Side-chain changes in a minibinder for a formylmethanofuran dehydrogenase subunit E domain-containing protein

A loop proline, its ring set among acidic side chains, was the landmark of the binding site on this bacterial formylmethanofuran dehydrogenase subunit E domain-containing protein. The binder was a three-helix design of 69 residues. Every structure and binding outcome described here was computed, and none came from experiment.

Target sequence: MKTITVLENGKKFEFSFEDMLKYHGVGYPGGVAHAFQVMQRAFPLLDDGKLLERRKIELVTAFPGPGGRDAFELVTRCVTDGRIHVDKDMPEAAGILESPHGRYYFRFTYKERHVIVTIRPGFVHQDFINMARRENRTEQEEKILAQMKQDMAKRLLDANPEDIYDAVIAE

Starting binder: MSEKDERRLESMSESELKAVLKVLQIRLVRLEEAYDDDDDDDIKKMIKTVEELIEAIEYLLKEFKEKNK

In the starting model, binder residues Asp5 and Arg8, along with Leu9 and Leu53, gathered around that proline, Pro91. The binder's second helix crossed target strand residues Ile116, Thr118, Asp166 and Val168 and reached Pro121 in another loop. Below, residues numbered up to 69 belong to the binder and higher numbers to the target. Each mutant was made from, and compared with, the baseline, meaning the best design up to that point.

1. Asp5→Ser + Arg30→Glu ranked about level with the starting design, which remained the baseline. Ser5 still rested on target Pro91. On helix 2, Glu30 kept contact with Pro121 but reversed the local electrostatics: arginine had paired with Asp166 while lying near the positive Arg120, whereas glutamate faced a like charge in Asp166. Relief of one repulsion may have offset the new one.

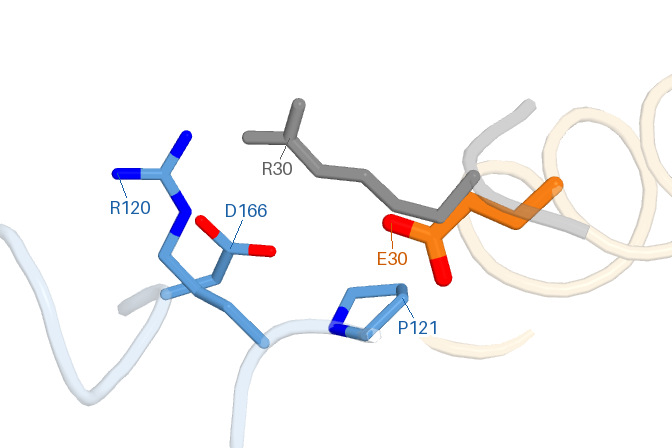
Arg30→Glu beside target Arg120, Pro121 and Asp166, with the old side chain gray, the new one orange and target residues blue. Each close-up shows one of several predicted models, with close polar atoms joined by dashes; some don't hold up in repeat predictions, and the text doesn't count them.

2. Leu9→Arg + Glu16→Gly was predicted to bind much worse. Leu9 had covered target Pro91, and Glu16 had formed a salt bridge with Arg107. The mutant could not be placed reliably on the target, so its contacts were unknown. Lost nonpolar packing or a helix loosened by glycine could have been responsible.

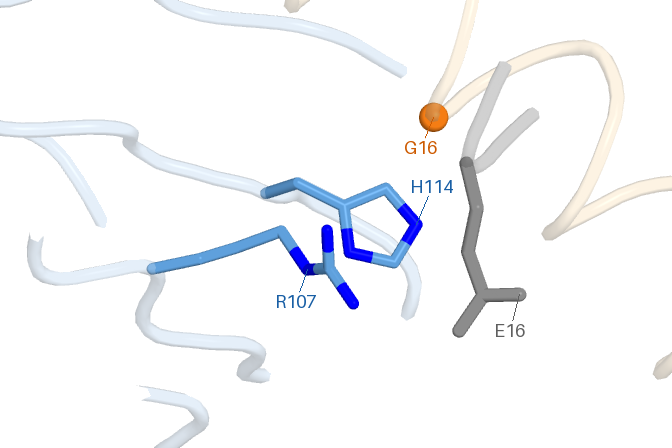
Glu16→Gly near target Arg107 and His114.

3. Met12→Lys ranked far higher and became the baseline. Methionine, in the loop after helix 1, had only grazed target Glu92 and Arg107, but lysine formed a salt bridge with Glu92. Binder Arg8 left Glu92 and the like-charged Arg107 to engage Asp87 and the Asp89 backbone. The added charge apparently improved pairing along this acidic stretch.

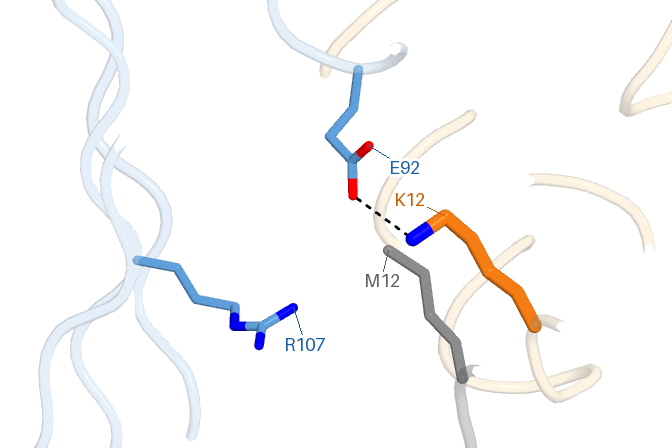
Met12→Lys with target Glu92 and Arg107.

4. For Asp5→Ser + Arg30→Trp, predicted affinity was much lower. Ser5 stayed against target Pro91, while Trp30 retained Pro121 but gave up the packing and salt bridge with Asp166. Binder Ile26 also lost Asp166, and Leu31 lost Pro121, suggesting that the bulky indole disturbed the seating of helix 2.

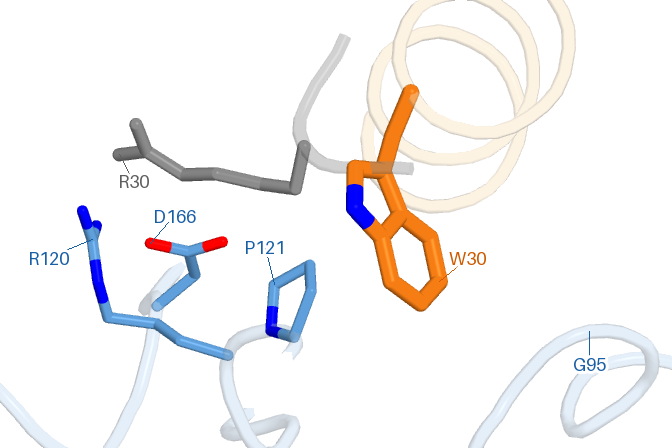
Arg30→Trp among target Gly95, Arg120, Pro121 and Asp166.

5. Asp5→Leu + Leu9→Ser was expected to reduce affinity sharply. Leu5 touched target Pro91 as aspartate had, but the small, polar Ser9 made no lasting contact. Binder Arg8 and Leu53 also came away from the proline. Leu9 probably helped hold this cluster together, although its change was not tested alone.

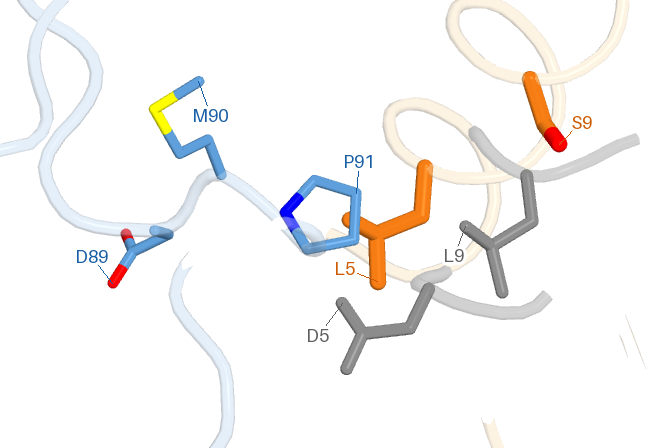
Asp5→Leu + Leu9→Ser beside target Asp89, Met90 and Pro91.

6. Val20→Tyr + Arg27→Leu, both on helix 2, ranked far lower. Valine had simply leaned on target Glu92; tyrosine added hydrogen bonds to Glu92 and Arg107 and reached Ile116. Leu27 kept arginine's contacts with Gly95 and Ile96 and added Pro121. On helix 3, however, Met46 lost Gly95 and Leu53 lost Pro91, so the local gains may have cost the wider fit.

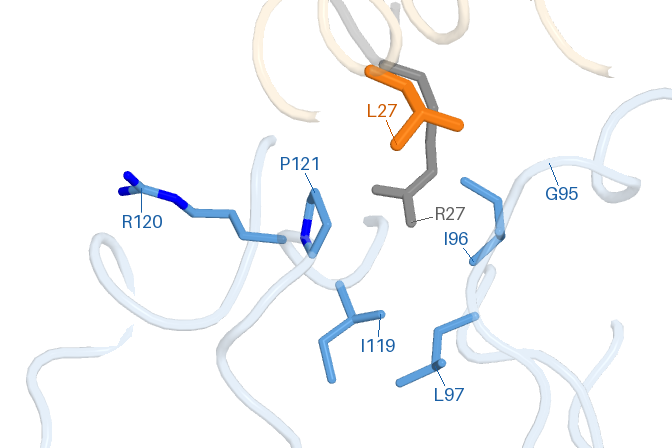
Arg27→Leu among target Gly95, Ile96, Leu97 and Pro121.

7. Leu31→Ala + Leu53→Ile was expected to hurt binding considerably. Alanine no longer reached target Pro121, whereas Ile53 still met Pro91. The missing nonpolar contact was the visible loss, but isoleucine, which is β-branched and less suited to helices than leucine, might also have contributed.

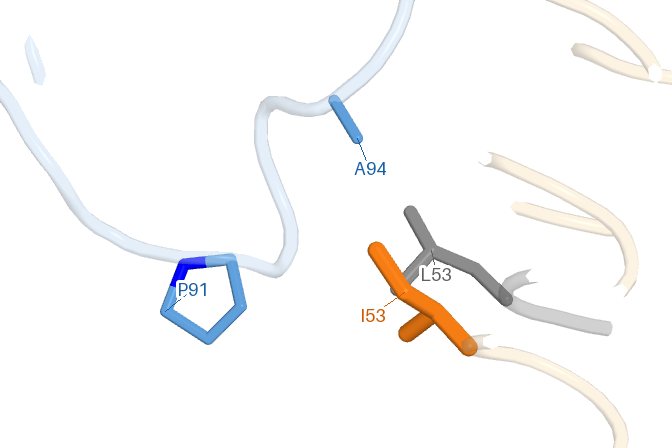
Leu53→Ile near target Pro91 and Ala94.

8. Leu53→His + Glu58→Lys was predicted to bind better, and both helix 3 changes entered the baseline. The histidine ring preserved contact with target Pro91 and extended it to Ala94. Elsewhere, binder Lys4 gained a salt bridge with Asp89, and Lys12 settled against Glu92. Position 58 had no stable partner before or after, yet its new charge might have suited the acidic site, so neither change could take sole credit.

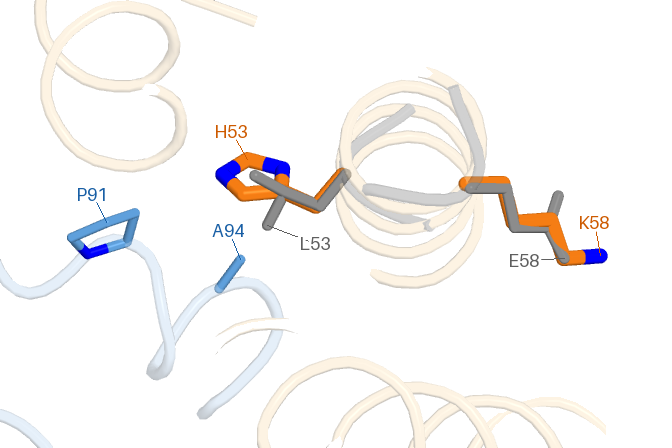
Leu53→His + Glu58→Lys, shown with target Pro91 and Ala94.

9. With Met46→Gln, predicted affinity fell steeply. Methionine had extended from helix 3 across target Gly95 and Leu97, while glutamine merely brushed Gly95. Because the two side chains are similar in length, the result suggested that this patch needed a nonpolar partner.

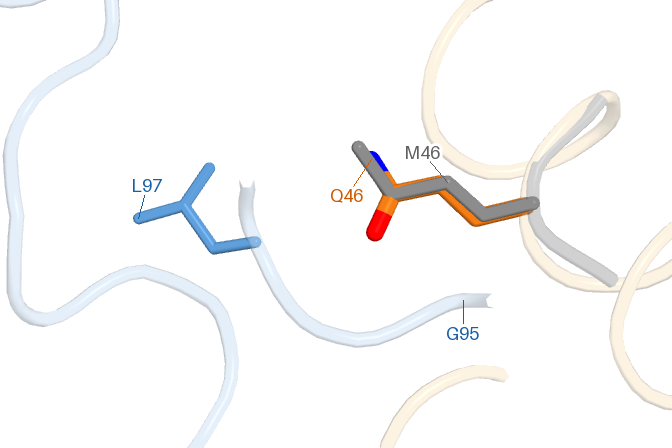
Met46→Gln beside target Gly95 and Leu97.

10. Arg27→Ala + Ala34→Gly ranked much lower. In this baseline, Arg27 hydrogen-bonded to the target backbone at Glu92 and Ala94 and lay along Ala93, Gly95 and Ile96. Alanine scarcely reached that loop. Position 34 remained at the fringe of Pro121, making the lost arginine the likelier cause, though glycine could also have weakened helix 2.

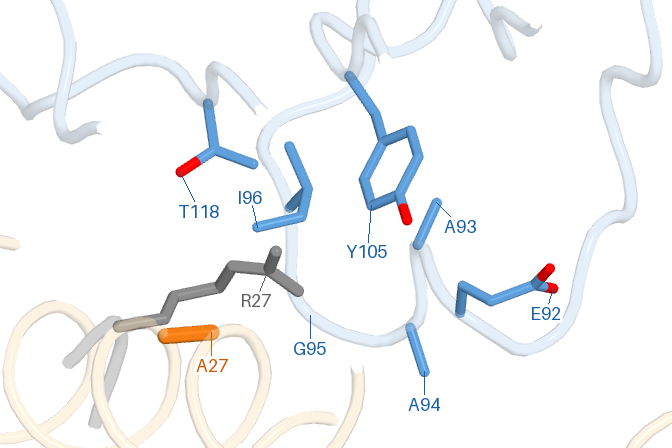
Arg27→Ala with the target loop from Glu92 to Ile96, Tyr105 and Thr118.

11. Lys12→Arg + Lys22→Arg left predicted affinity essentially unchanged and was not carried forward. Arg12 maintained the salt bridge with target Glu92. On helix 2, Arg22 lay against Val168 as lysine had and added a hydrogen bond to the Ile169 backbone. Either long, positive side chain seemed adequate at these positions.

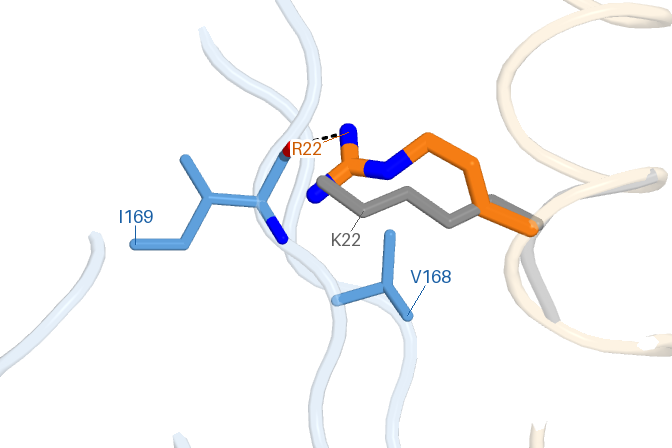
Lys22→Arg near target Val168 and Ile169.

12. Arg30→Trp, now on its own, was predicted to bind far worse. Tryptophan touched target Pro121 and Asp166 but lost the salt bridge and the contact with Arg120, and binder Ile26 again parted from Asp166. Since glutamate had been tolerated in mutant 1, albeit on an earlier baseline, the rigid bulk of the ring was a better explanation than charge alone.

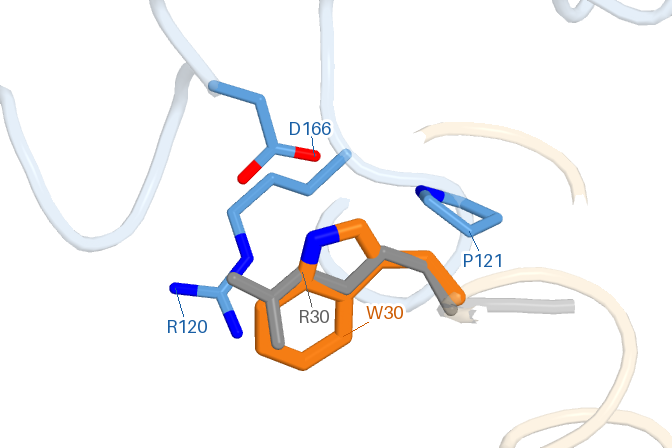
Arg30→Trp beside target Arg120, Pro121 and Asp166.

13. Arg8→Met + Lys12→Arg ranked about the same, and the baseline stood. Met8 remained on target Pro91 without arginine's bonds to Asp87 and the Asp89 backbone. Arg12 still paired with Glu92, and binder Glu16 gained a salt bridge with Arg107. The polar contacts of Arg8 thus appeared dispensable, at least in this combination.

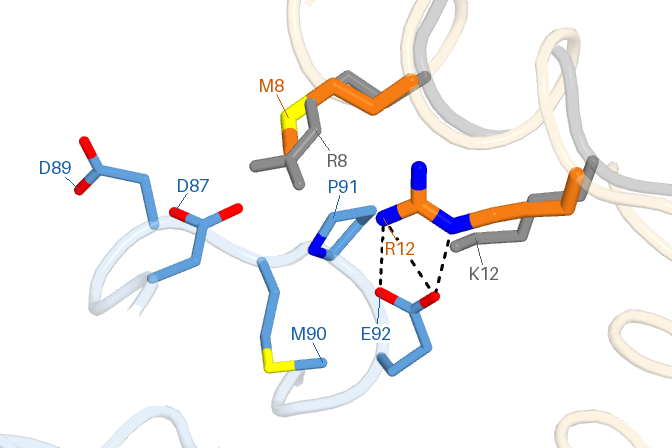
Arg8→Met + Lys12→Arg with target Asp87, Asp89, Pro91 and Glu92.

14. Arg8→Met + Leu24→Ala was expected to reduce affinity greatly. Met8 again lacked arginine's polar bonds but rested on target Met90 and Pro91. Leu24, on helix 2, had only skimmed Glu92 and Ala94, and alanine made no persistent contact. Comparison with mutant 13 pointed to position 24, although such light contacts did not explain so large a drop.

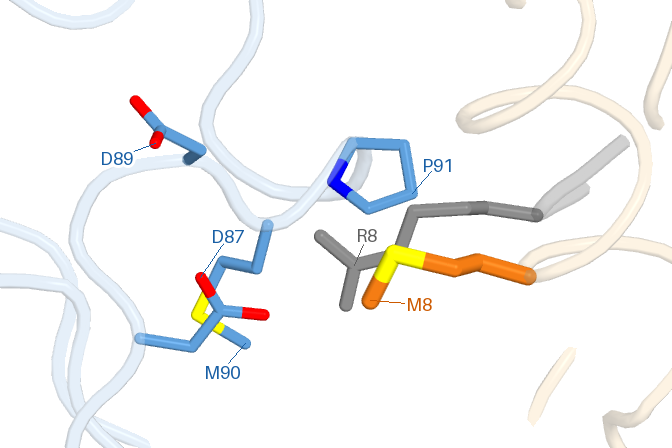
Arg8→Met near target Asp87, Asp89, Met90 and Pro91.

15. Lys12→Glu ranked far lower. The salt bridge with target Glu92 gave way to neighboring negative charges, and binder Arg8 turned toward Glu92 and lost its hydrogen bond to the Asp89 backbone. Together with the methionine and arginine variants, this supported a preference for positive charge at position 12.

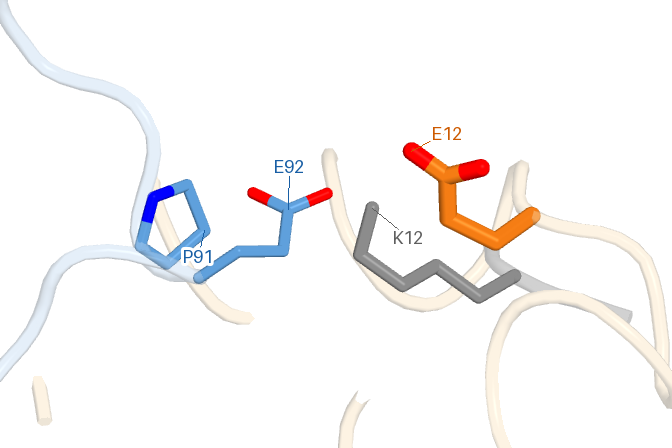
Lys12→Glu beside target Pro91 and Glu92.

16. Asp5→Ile + His53→Tyr had much lower predicted affinity. Ile5 lost aspartate's contact with target Pro91, and the nearby salt bridges from Lys4 to Asp89 and from Arg8 to Asp87 disappeared. Tyr53 met Pro91 and Ala94 as histidine had. Either the branched residue in helix 1 or the larger ring could have upset the fit around the proline.

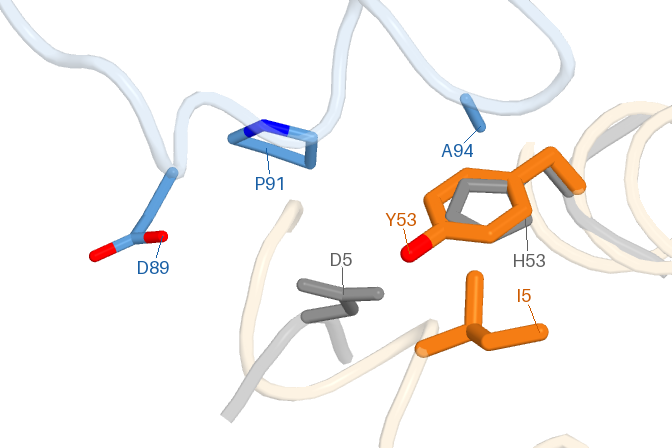
Asp5→Ile + His53→Tyr with target Asp89, Pro91 and Ala94.

17. Val23→Ile + Arg27→Trp was predicted to bind much worse. Ile23 spread beyond target Ile116 and Val168 to Thr118, Asp166 and Ala167. Trp27 exchanged arginine's backbone hydrogen bonds at Glu92 and Ala94 for bonding to Gly95, and reached Leu97, Arg120 and Pro121. Binder Leu31 lost Pro121 and Met46 lost Gly95, so the larger residues may have displaced useful neighbors.

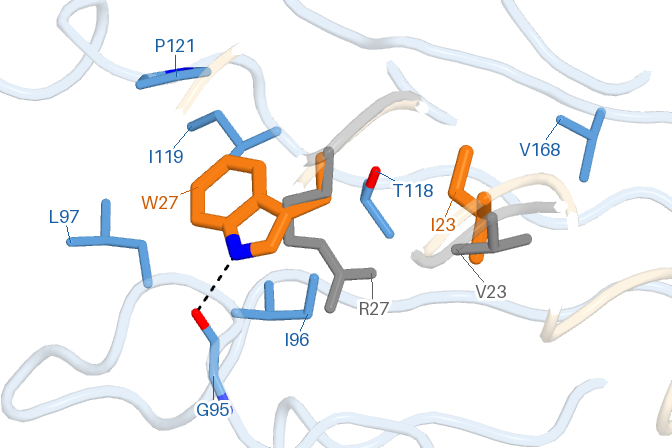
Val23→Ile + Arg27→Trp among target Gly95, Ile96, Leu97, Thr118, Pro121 and Val168.

18. Arg8→Lys + His53→Glu ranked lower. Lys8 reproduced arginine's contacts with target Asp87, Asp89 and Pro91. Glu53 kept Pro91 but lost Ala94, and binder Lys4 no longer paired with Asp89. Replacing a ring with a carboxylate beside an acidic loop was the more plausible cause, though it was not isolated.

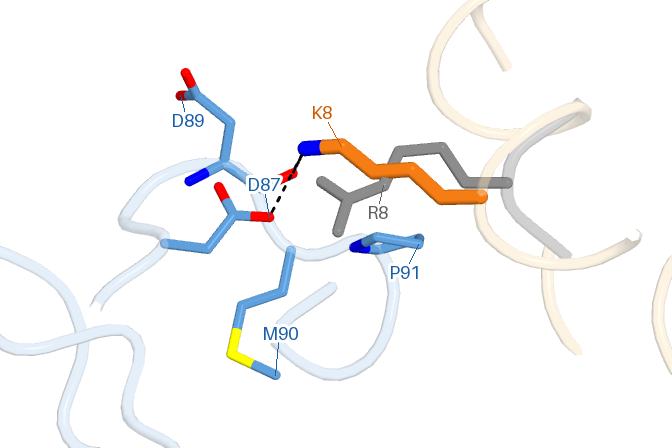
Arg8→Lys beside target Asp87, Asp89, Met90 and Pro91.

The best design overall was mutant 8, which carried Met12→Lys + Leu53→His + Glu58→Lys. It ranked far higher than the start, and its interface was modelled with confidence.

Final binder: MSEKDERRLESKSESELKAVLKVLQIRLVRLEEAYDDDDDDDIKKMIKTVEEHIEAIKYLLKEFKEKNK

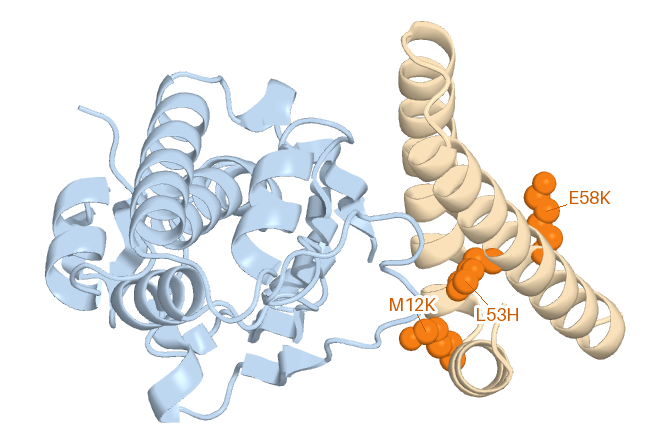
The whole final complex, with the target pale blue, the binder pale orange and the side chains that differ from the start as orange spheres.

The predictions favored a binder that met the target's acidic stretch with positive charge, most clearly lysine or arginine at position 12 opposite Glu92. Lys4 and Arg8 added salt bridges, although methionine was tolerated at 8 in one combination. Around target Pro91, the preferred arrangement had a nonpolar Leu9 and a compact His53 ring, the latter introduced together with Lys58. Target Gly95 and Leu97 were better served by nonpolar Met46 than by an amide.

Along helix 2, the favored design placed Val23 and Ile26 on the target strands, Arg27 where it could hydrogen-bond to the loop backbone, a flexible Arg30 beside Asp166 and Leu31 on Pro121, and it retained Leu24. The predictions argued against negative charge at 12, glutamine at 46 and tryptophan at 30. Less certainly, because the changes came in pairs, they also disfavored replacing Arg27 or shortening the leucines at 9, 24 and 31. Larger side chains that gained contacts while their neighbors lost them were expected to hurt binding.